Engineer: The target is an acyl carrier protein from an unclassified Streptomyces, possibly just one domain of it: MDSMRIDTDRATRRALIRDVAVAIFSAEPAAVEAATDFEKDLDVDSLLAVEFVVELESVLGVPLHVDQIPALMAGLDGAYDTVAETAGW

The starting nanobody, numbered sequentially along its chain, is: QVQLQESGGGLVQAGGSLRLSCAASGIIIKDNIMAWYRQTPGKQRERIAIISPSAAALYVDSVKGRFTISRDDAKNTMYLQMNSLIPEDTAVYYCNLQPLRSGHLIFFWGRGTQVTVSS

This is the structural model for those sequences.
Amino acid sequence: MDSMRIDTDRATRRALIRDVAVAIFSAEPAAVEAATDFEKDLDVDSLLAVEFVVELESVLGVPLHVDQIPALMAGLDGAYDTVAETAGW
Amino acid sequence: QVQLQESGGGLVQAGGSLRLSCAASGIIIKDNIMAWYRQTPGKQRERIAIISPSAAALYVDSVKGRFTISRDDAKNTMYLQMNSLIPEDTAVYYCNLQPLRSGHLIFFWGRGTQVTVSS
């Protein structure tokens, strides 16, 4: 298995998720990278969380649901893992 | 008023190259997702490349390695470098801007530019 190709796709998709979070949460990229709980660490409320899900679905083309919000708010790696599991990456 | 203006399309022989440009006015592209779509007659419009504000880019498999999406935020312009063109790349190419500002899933579209690849 060529892990470099897999890692490249992961890094690129993760960067896309980060950029959406940066814009929707009005947060610095470093703060998004560091957060382990977007709601607590970045003061994301339920409205912003829904907007993040809607925008993420549009950007990545992956059908997401509001019941996934707790997992999607568990930091950038939690968001990535949730999207990846839903999309079958 | 937001406008996206594509340029650079045309007729090219197979194996050739073209560079498409999408100049935006009425909106700043810097913090927004941009994409290229294409459409052939009788098919739905297909997103072929997407680029984020940090220049993270994804491609569909059919163009990966041949096409490169890029952005120049200072010029408020997105590009698509198309190399090793094949007749199957013949399509109308559309510029797309997807605002990341909250509350709106309003996509902005250019009018399209024809790319025709002859064998």

Analyst: Every structure and outcome here is a prediction, and none comes from measurement.

Engineer: The first variant has Pro53→Lys in CDR2, with Leu100→Phe and Phe107→Leu in CDR3. How does it compare with the start?

Analyst: Predicted affinity falls sharply. In the starting nanobody, Pro53 rests against the target's Asp19, Leu100 meets its Ala23, and Phe107 only grazes its Ser58. The variant has no reliable pose, so its contacts are unknown. Losing proline's rigidity may loosen CDR2, but the three mutations cannot be separated.

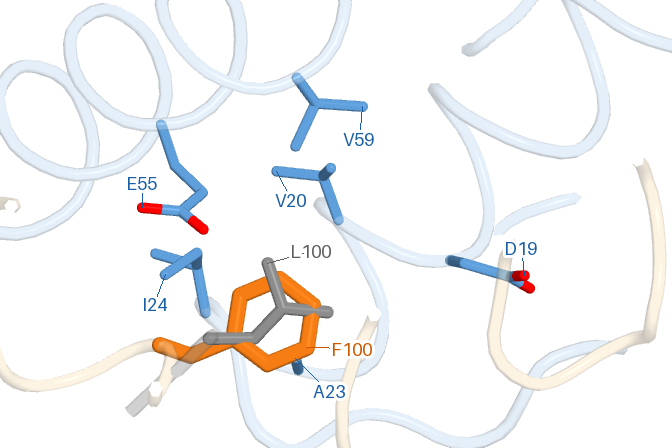
Leu100→Phe near the target's Ala23, Ile24 and Glu55, with the old side chain gray, the new one orange and target residues blue. Throughout, dashed lines are the polar contacts of just the one model drawn; only those that persist from model to model count as bonds in the text.

Engineer: What about Ser52→His in CDR2 with Gln98→Ser in CDR3?

Analyst: That is a far poorer predicted binder than the start. Our Ser52 lies against the target's Leu16 and Asp19 and hydrogen-bonds to the aspartate, while our Gln98 bonds to its Glu55 and Ser58. No trustworthy pose emerges. Histidine may be too bulky for the first site, and serine too short for the second.

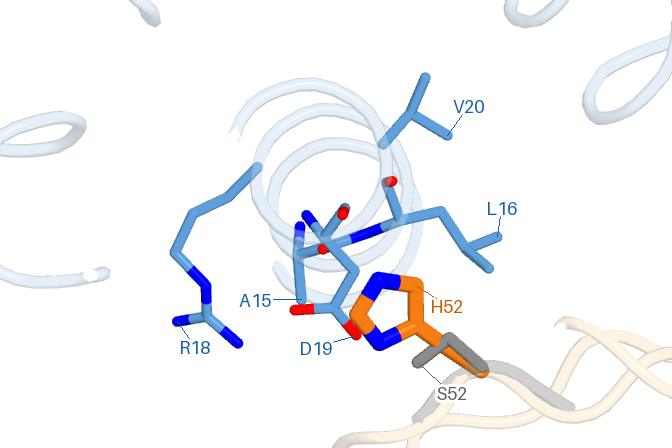
Ser52→His near the target's Leu16 and Asp19, with the variant laid onto the earlier design's pose.

Engineer: And Ser52→Ala with Ala56→Thr, both in CDR2?

Analyst: Again there is a large drop in predicted affinity, with no dependable placement. Alanine lacks the hydroxyl that Ser52 offers the target's Asp19, so bulk cannot be the whole story at that position. Threonine also adds a branch where our Ala56 sits against the target's Ala15, and either change could be responsible.

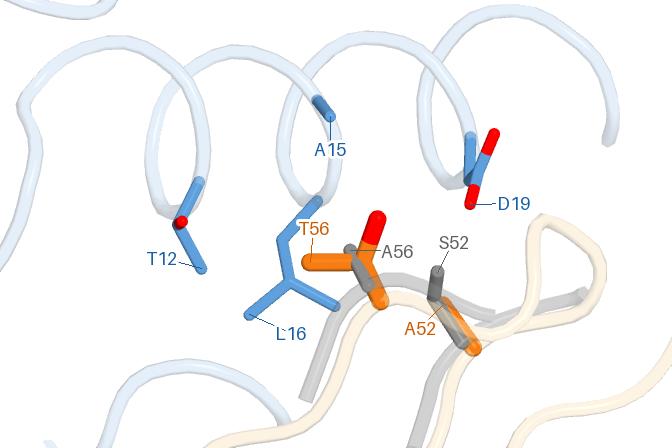
Ala56→Thr and Ser52→Ala beside the target's Ala15, Leu16 and Asp19.

Engineer: What does Leu105→Val in CDR3 do alone?

Analyst: Predicted affinity is about unchanged, so the start remains the running best. Leucine leans on the target's Val54, whereas the shorter valine just brushes its Glu55. Elsewhere, our Lys64 gains a salt bridge to the target's Asp9. The leucine contact seems dispensable, unless that bridge offsets its loss.

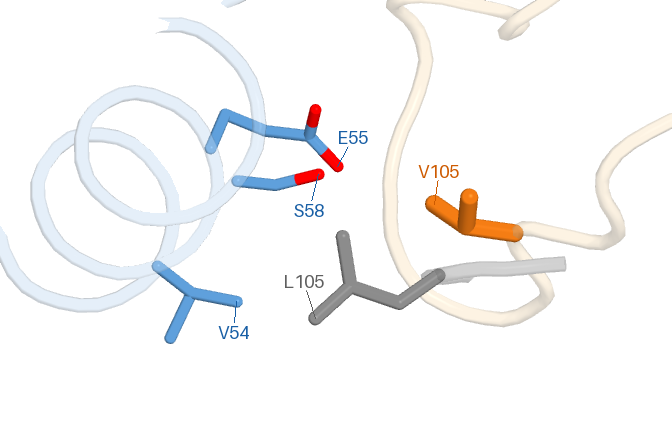
Leu105→Val near the target's Val54, Glu55 and Ser58.

Engineer: How does CDR2 take Ser52→Asn with Leu58→Phe?

Analyst: The result is a much poorer predicted binder. Our Leu58 normally lies along the target's Thr12, Arg13 and Leu16, but this variant cannot be placed with confidence. Asparagine can donate hydrogen bonds, though with a different reach from serine, and a rigid ring may not fit where leucine does.

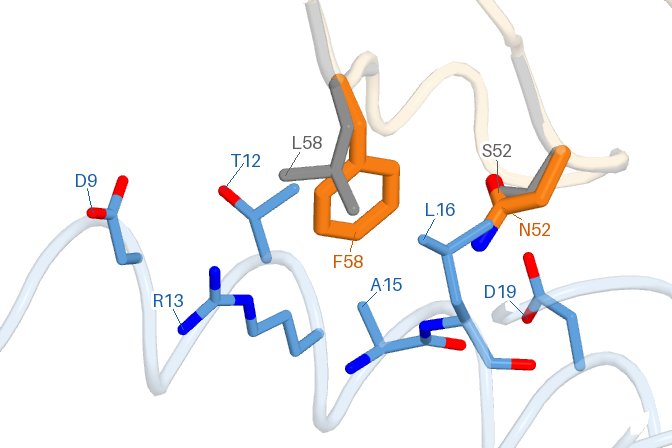
Leu58→Phe and Ser52→Asn near the target's Thr12, Leu16 and Asp19, with the variant overlaid on the earlier pose.

Engineer: Suppose we take Ser52→Lys and Leu58→Arg, plus Ser102→Gln in CDR3.

Analyst: Predicted affinity drops steeply, and the pose is unresolved. Lysine might seem a natural partner for the target's Asp19, but it is far longer than the serine bonded there. Arginine puts positive charge where our leucine met the target's Arg13. Our Ser102 had no stable contact to lose, which makes the CDR2 mutations the likelier causes.

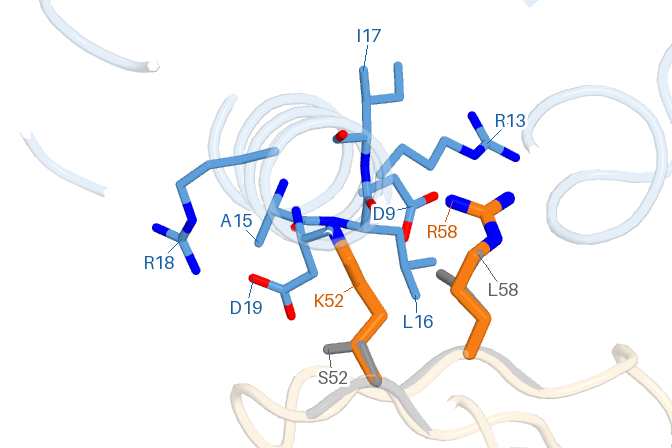
Leu58→Arg and Ser52→Lys near the target's Arg13, Leu16 and Asp19, with the variant superimposed on the earlier pose.

Engineer: What happens with Pro53→Lys and Leu58→Tyr?

Analyst: This too is a far poorer predicted binder, without a credible pose. Ser52 is intact, so keeping it is not enough. The variant replaces both our proline against the target's Asp19 and our leucine against its Leu16, suggesting that the fit of CDR2 along this helix matters more broadly.

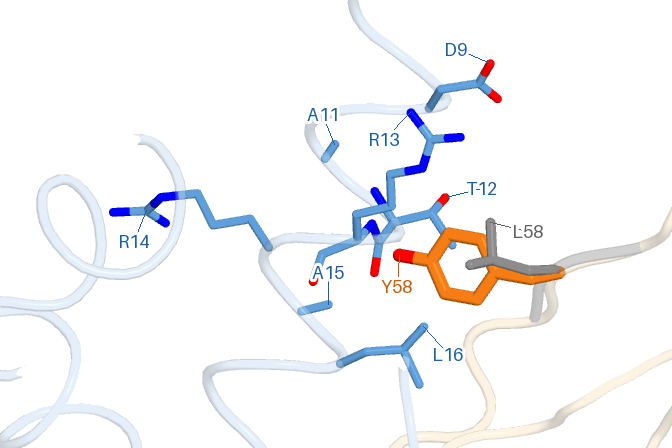
Leu58→Tyr near the target's Thr12, Arg13 and Leu16, with the variant placed on the earlier pose.

Engineer: And Ile50→Met with Ser52→Lys, in CDR2?

Analyst: Predicted affinity falls a long way. Our Ile50 makes a hydrophobic contact with the target's Val59, and whether the more flexible methionine keeps it is unknown, since no pose is convincing. Every variant replacing Ser52 has behaved this way. That points to the serine's bond with the target's Asp19, although each carried another mutation too.

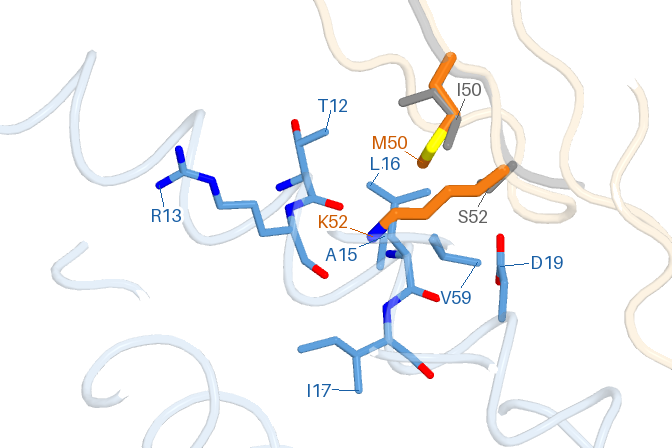
Ser52→Lys and Ile50→Met near the target's Leu16, Asp19 and Val59, with the variant laid over the earlier pose.

Engineer: How about Ser54→Tyr in CDR2, with Gln98→Glu and Pro99→Ala in CDR3?

Analyst: It is a poorer predicted binder, so we keep the start. Our Ser54 hydrogen-bonds to the target's Arg18 and Asp19; tyrosine gives up those bonds and lies against its Asp19, Val22 and Pro29. Our Glu98 still bonds to the target's Ser58 but brings negative charge close to its Glu55. Ala99 loses the proline's faint touch on that glutamate.

Our Pro53 and Leu100 also lose their packing, while the bridge from our Lys64 to the target's Asp9 reappears. Lost hydrogen bonds and charge repulsion are both plausible costs.

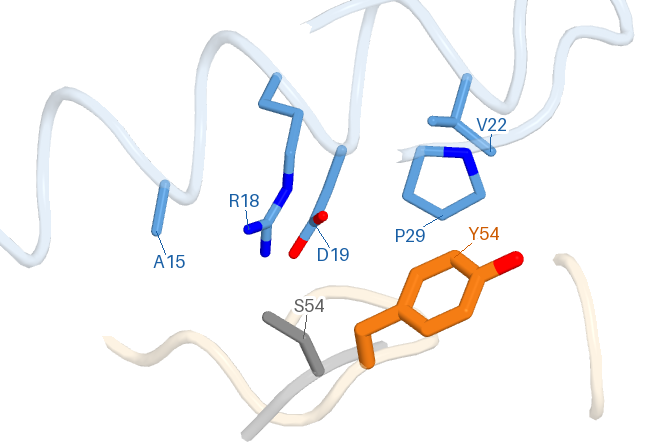
Ser54→Tyr beside the target's Arg18, Asp19, Val22 and Pro29.

Engineer: What does Ile33→Phe in CDR1 do alone?

Analyst: Predicted affinity rises, and this becomes the running best. Isoleucine reaches only the target's Val59, while phenylalanine also covers its Asp19 and Val20. The larger ring spans two target helices, probably filling space that isoleucine left open. Our Leu58 trades the target's Thr12 and Arg13 for its Leu60, and our Gln98 loses its bond to the target's Ser58, so the gain comes with some resettling.

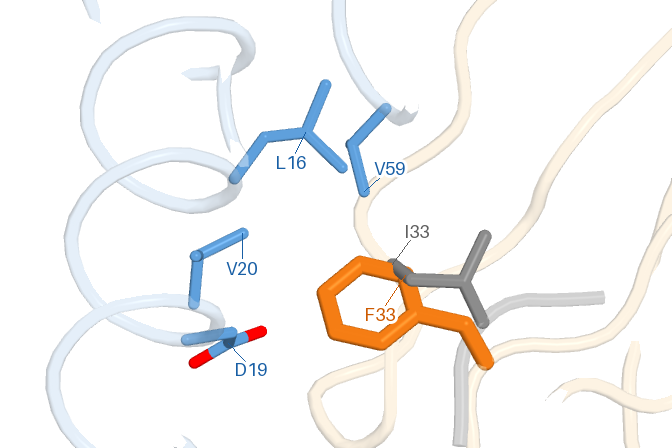
Ile33→Phe among the target's Leu16, Asp19, Val20 and Val59.

Engineer: With Phe33 carried forward, what do Ser102→Pro and Leu105→Arg in CDR3 do?

Analyst: They make a better predicted binder, and both join the running best. In the Phe33 design, neither old residue holds a steady contact. Now our Pro102 nestles against the target's Ile24 and Leu48, and our Arg105 forms a salt bridge with its Glu55. The backbone of our Gly103 also bonds to the target's Glu51, while our Arg101 loses its packing and backbone bond with the target's Ile24.

A nonpolar ring suits the hydrophobic patch, and a positive charge suits the acidic helix, but their shares of the gain are unknown.

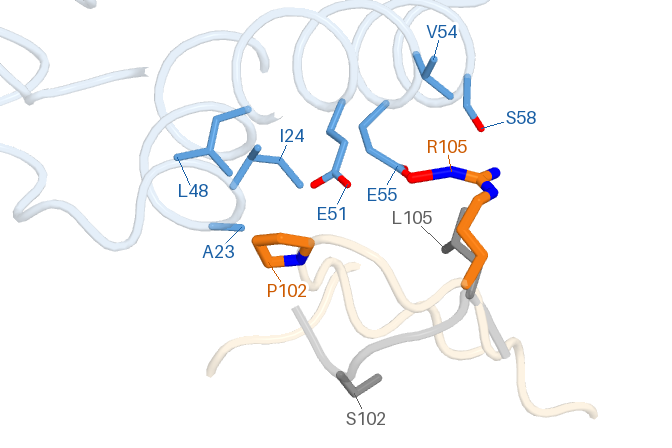
Ser102→Pro and Leu105→Arg near the target's Ile24, Leu48 and Glu55, with the old binder laid onto the new pose.

Engineer: What if that design takes Ala56→Trp in CDR2?

Analyst: Predicted affinity falls heavily. By now our alanine sits against the target's Leu16, whereas tryptophan lies along its Ala11, Thr12 and Ala15. Our Leu58 loses the target's Leu60. Our Phe33 gains its Leu16, and our Asp61 and Lys64 form salt bridges with its Arg5 and Asp9, yet these do not compensate. The bulk probably shifts the nanobody out of a better fit, which would be consistent with the earlier threonine variant.

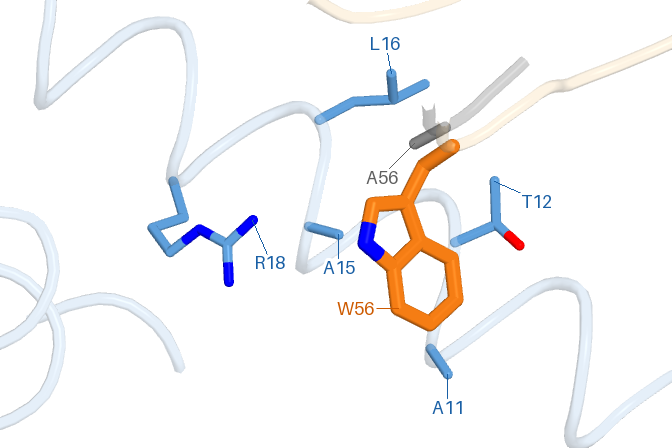
Ala56→Trp beside the target's Ala11, Thr12, Ala15 and Leu16.

Engineer: And Lys30→Ser in CDR1 with Ile106→Glu in CDR3?

Analyst: There is no real change in predicted affinity, and the running best stands. Neither position engages the target steadily before or after, which probably explains why these changes in charge are tolerated.

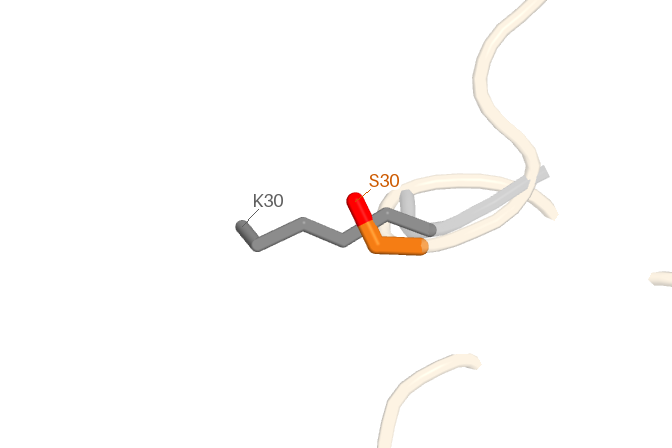
Lys30→Ser, with no target residue close enough to be drawn.

Engineer: How does Leu100→Ile in CDR3 fare?

Analyst: It is about an equal predicted binder, so leucine stays. In the running best, our Leu100 touches the target's Val20 and Glu55. Isoleucine keeps the glutamate and exchanges the valine for the target's Ala23 and Ile24. One nonpolar contact patch seems about as useful as the other.

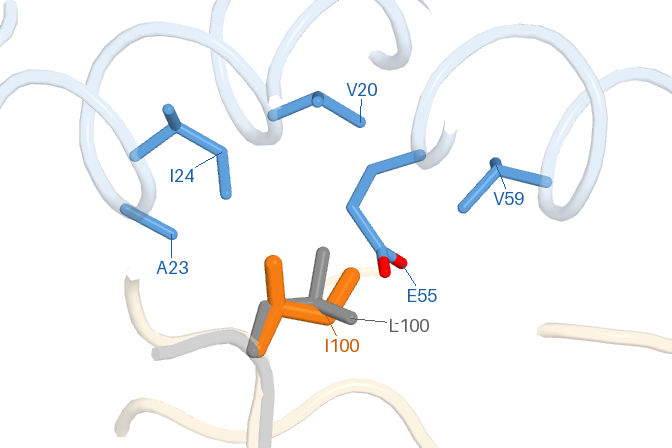
Leu100→Ile among the target's Val20, Ala23, Ile24 and Glu55.

Engineer: What about Lys30→Ser, Ala55→Gly and Phe107→Glu, one in each CDR?

Analyst: Predicted affinity holds roughly level, and none is carried forward. These positions have no lasting contact with the target in either form. Our Gln98 gains a hydrogen bond to the target's Glu55, without evident benefit.

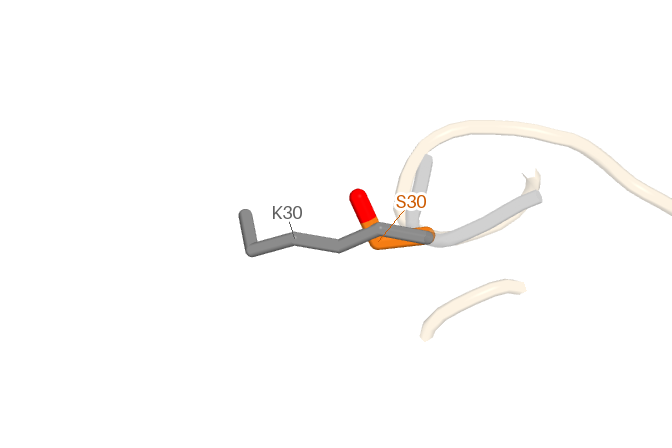
Lys30→Ser, shown without target residues because none lies near enough.

Engineer: And Asp31→Gly in CDR1, with Pro99→Ile and His104→Phe in CDR3?

Analyst: This is a better predicted binder and the new running best. None of the three positions makes steady contact, before or after, so direct contacts do not explain it. Nearby, our Pro102 moves from the target's Leu48 to its Ser26, our Arg105 adds packing against its Glu55, and our Leu100 leaves its Val20. The mutations may alter loop shape, but no single one can be credited.

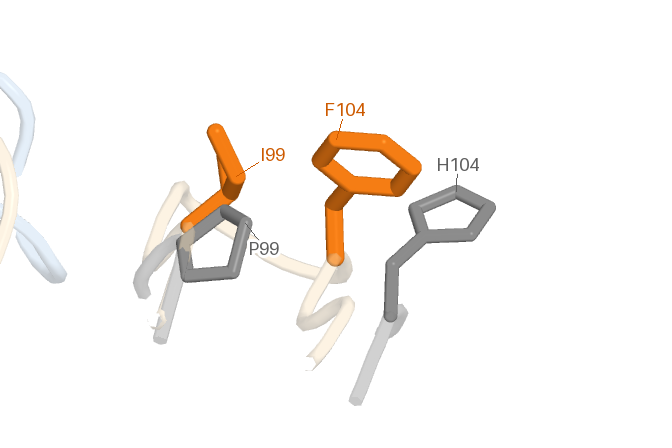
His104→Phe and Pro99→Ile, with no target residue within drawing range.

Engineer: From there, what do Leu100→His, Gly103→Gln and Arg105→Tyr in CDR3 do?

Analyst: Predicted affinity falls, so the running best is kept. Histidine replaces leucine's packing on the target's Glu55 with a hydrogen bond and touches its Val59. Glutamine preserves the backbone bond to the target's Glu51, and our Pro102 returns from its Ser26 to its Leu48. Tyrosine still lies against the target's Glu55 but cannot form arginine's salt bridge. That loss is a plausible cause, though it is not isolated.

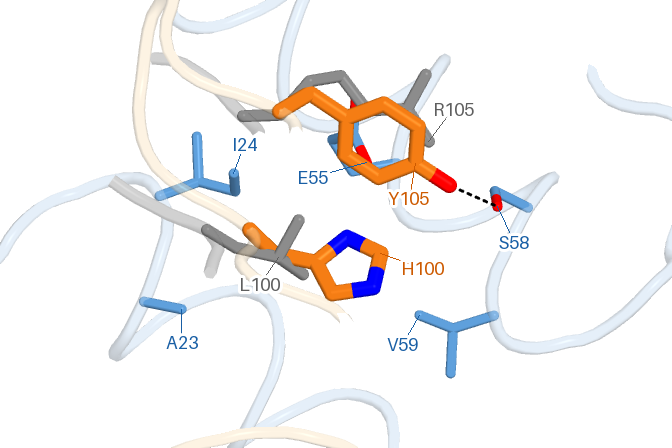
Leu100→His and Arg105→Tyr near the target's Glu55, Ser58 and Val59.

Engineer: How about Ala56→Lys and Leu58→Tyr in CDR2, with Gly103→Arg in CDR3?

Analyst: The variant is a far poorer predicted binder. Our Lys56 keeps the target's Leu16 and adds its Ala15. Our Tyr58 retains its Leu16 and Leu60 and bonds to the latter's backbone. Our Arg103 keeps the backbone bond to the target's Glu51, packs against it, and forms a salt bridge with its Asp45.

These look like gains, so the contacts do not account for the drop. Crowding is possible, since every variant enlarging our Ala56 or Leu58 has lowered predicted affinity.

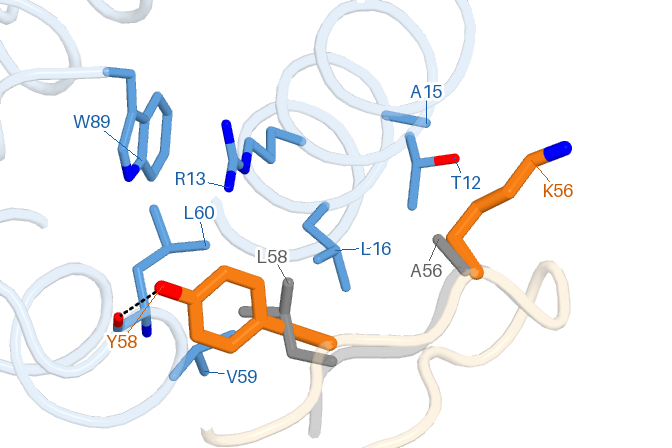
Leu58→Tyr and Ala56→Lys near the target's Ala15, Leu16 and Leu60.

Engineer: Which design is best overall?

Analyst: The one carrying Asp31→Gly, Ile33→Phe, Pro99→Ile, Ser102→Pro, His104→Phe and Leu105→Arg. It is a far better predicted binder than the start, with a confidently modelled interface: QVQLQESGGGLVQAGGSLRLSCAASGIIIKGNFMAWYRQTPGKQRERIAIISPSAAALYVDSVKGRFTISRDDAKNTMYLQMNSLIPEDTAVYYCNLQILRPGFRIFFWGRGTQVTVSS

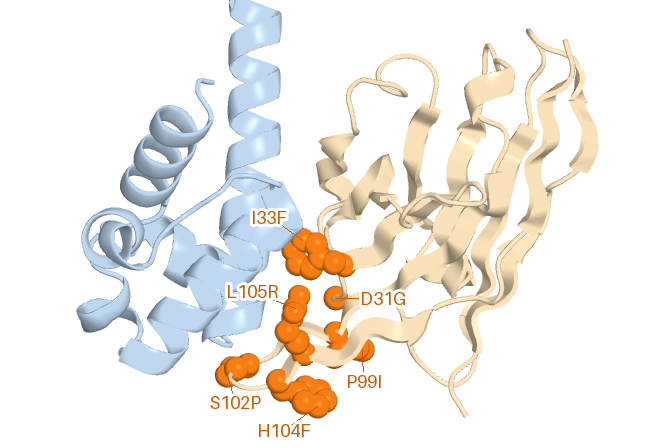
The final complex, with the target pale blue, the binder pale orange and side chains that differ from the start as orange spheres.

Engineer: What does this target want from a binder?

Analyst: The predictions favor a compact CDR2 against the helix bearing the target's Leu16, Arg18 and Asp19. Our Ser52 and Ser54 supply short hydrogen-bonding side chains, Pro53 rests on the aspartate, and Ala56 and Leu58 cover the leucine. They favor an aromatic ring at our position 33, spanning the target's Val20 and Val59. Our Ile50 adds hydrophobic contact with Val59, while our framework Arg47 bonds to the target's backbone at Ser58 and Val59.

In CDR3, they favor Pro102 against the target's Ile24 together with a positive Arg105 at its Glu55. Our Gly103 offers a backbone bond to its Glu51, and either leucine or isoleucine serves at our position 100.

They argue against enlarging our Ala56, the clearest warning. From combined mutations, they also discourage replacing our Ser52, Pro53, Ser54 or Leu58, or placing negative charge near the target's Glu55. Extra salt bridges alone do not ensure higher predicted affinity.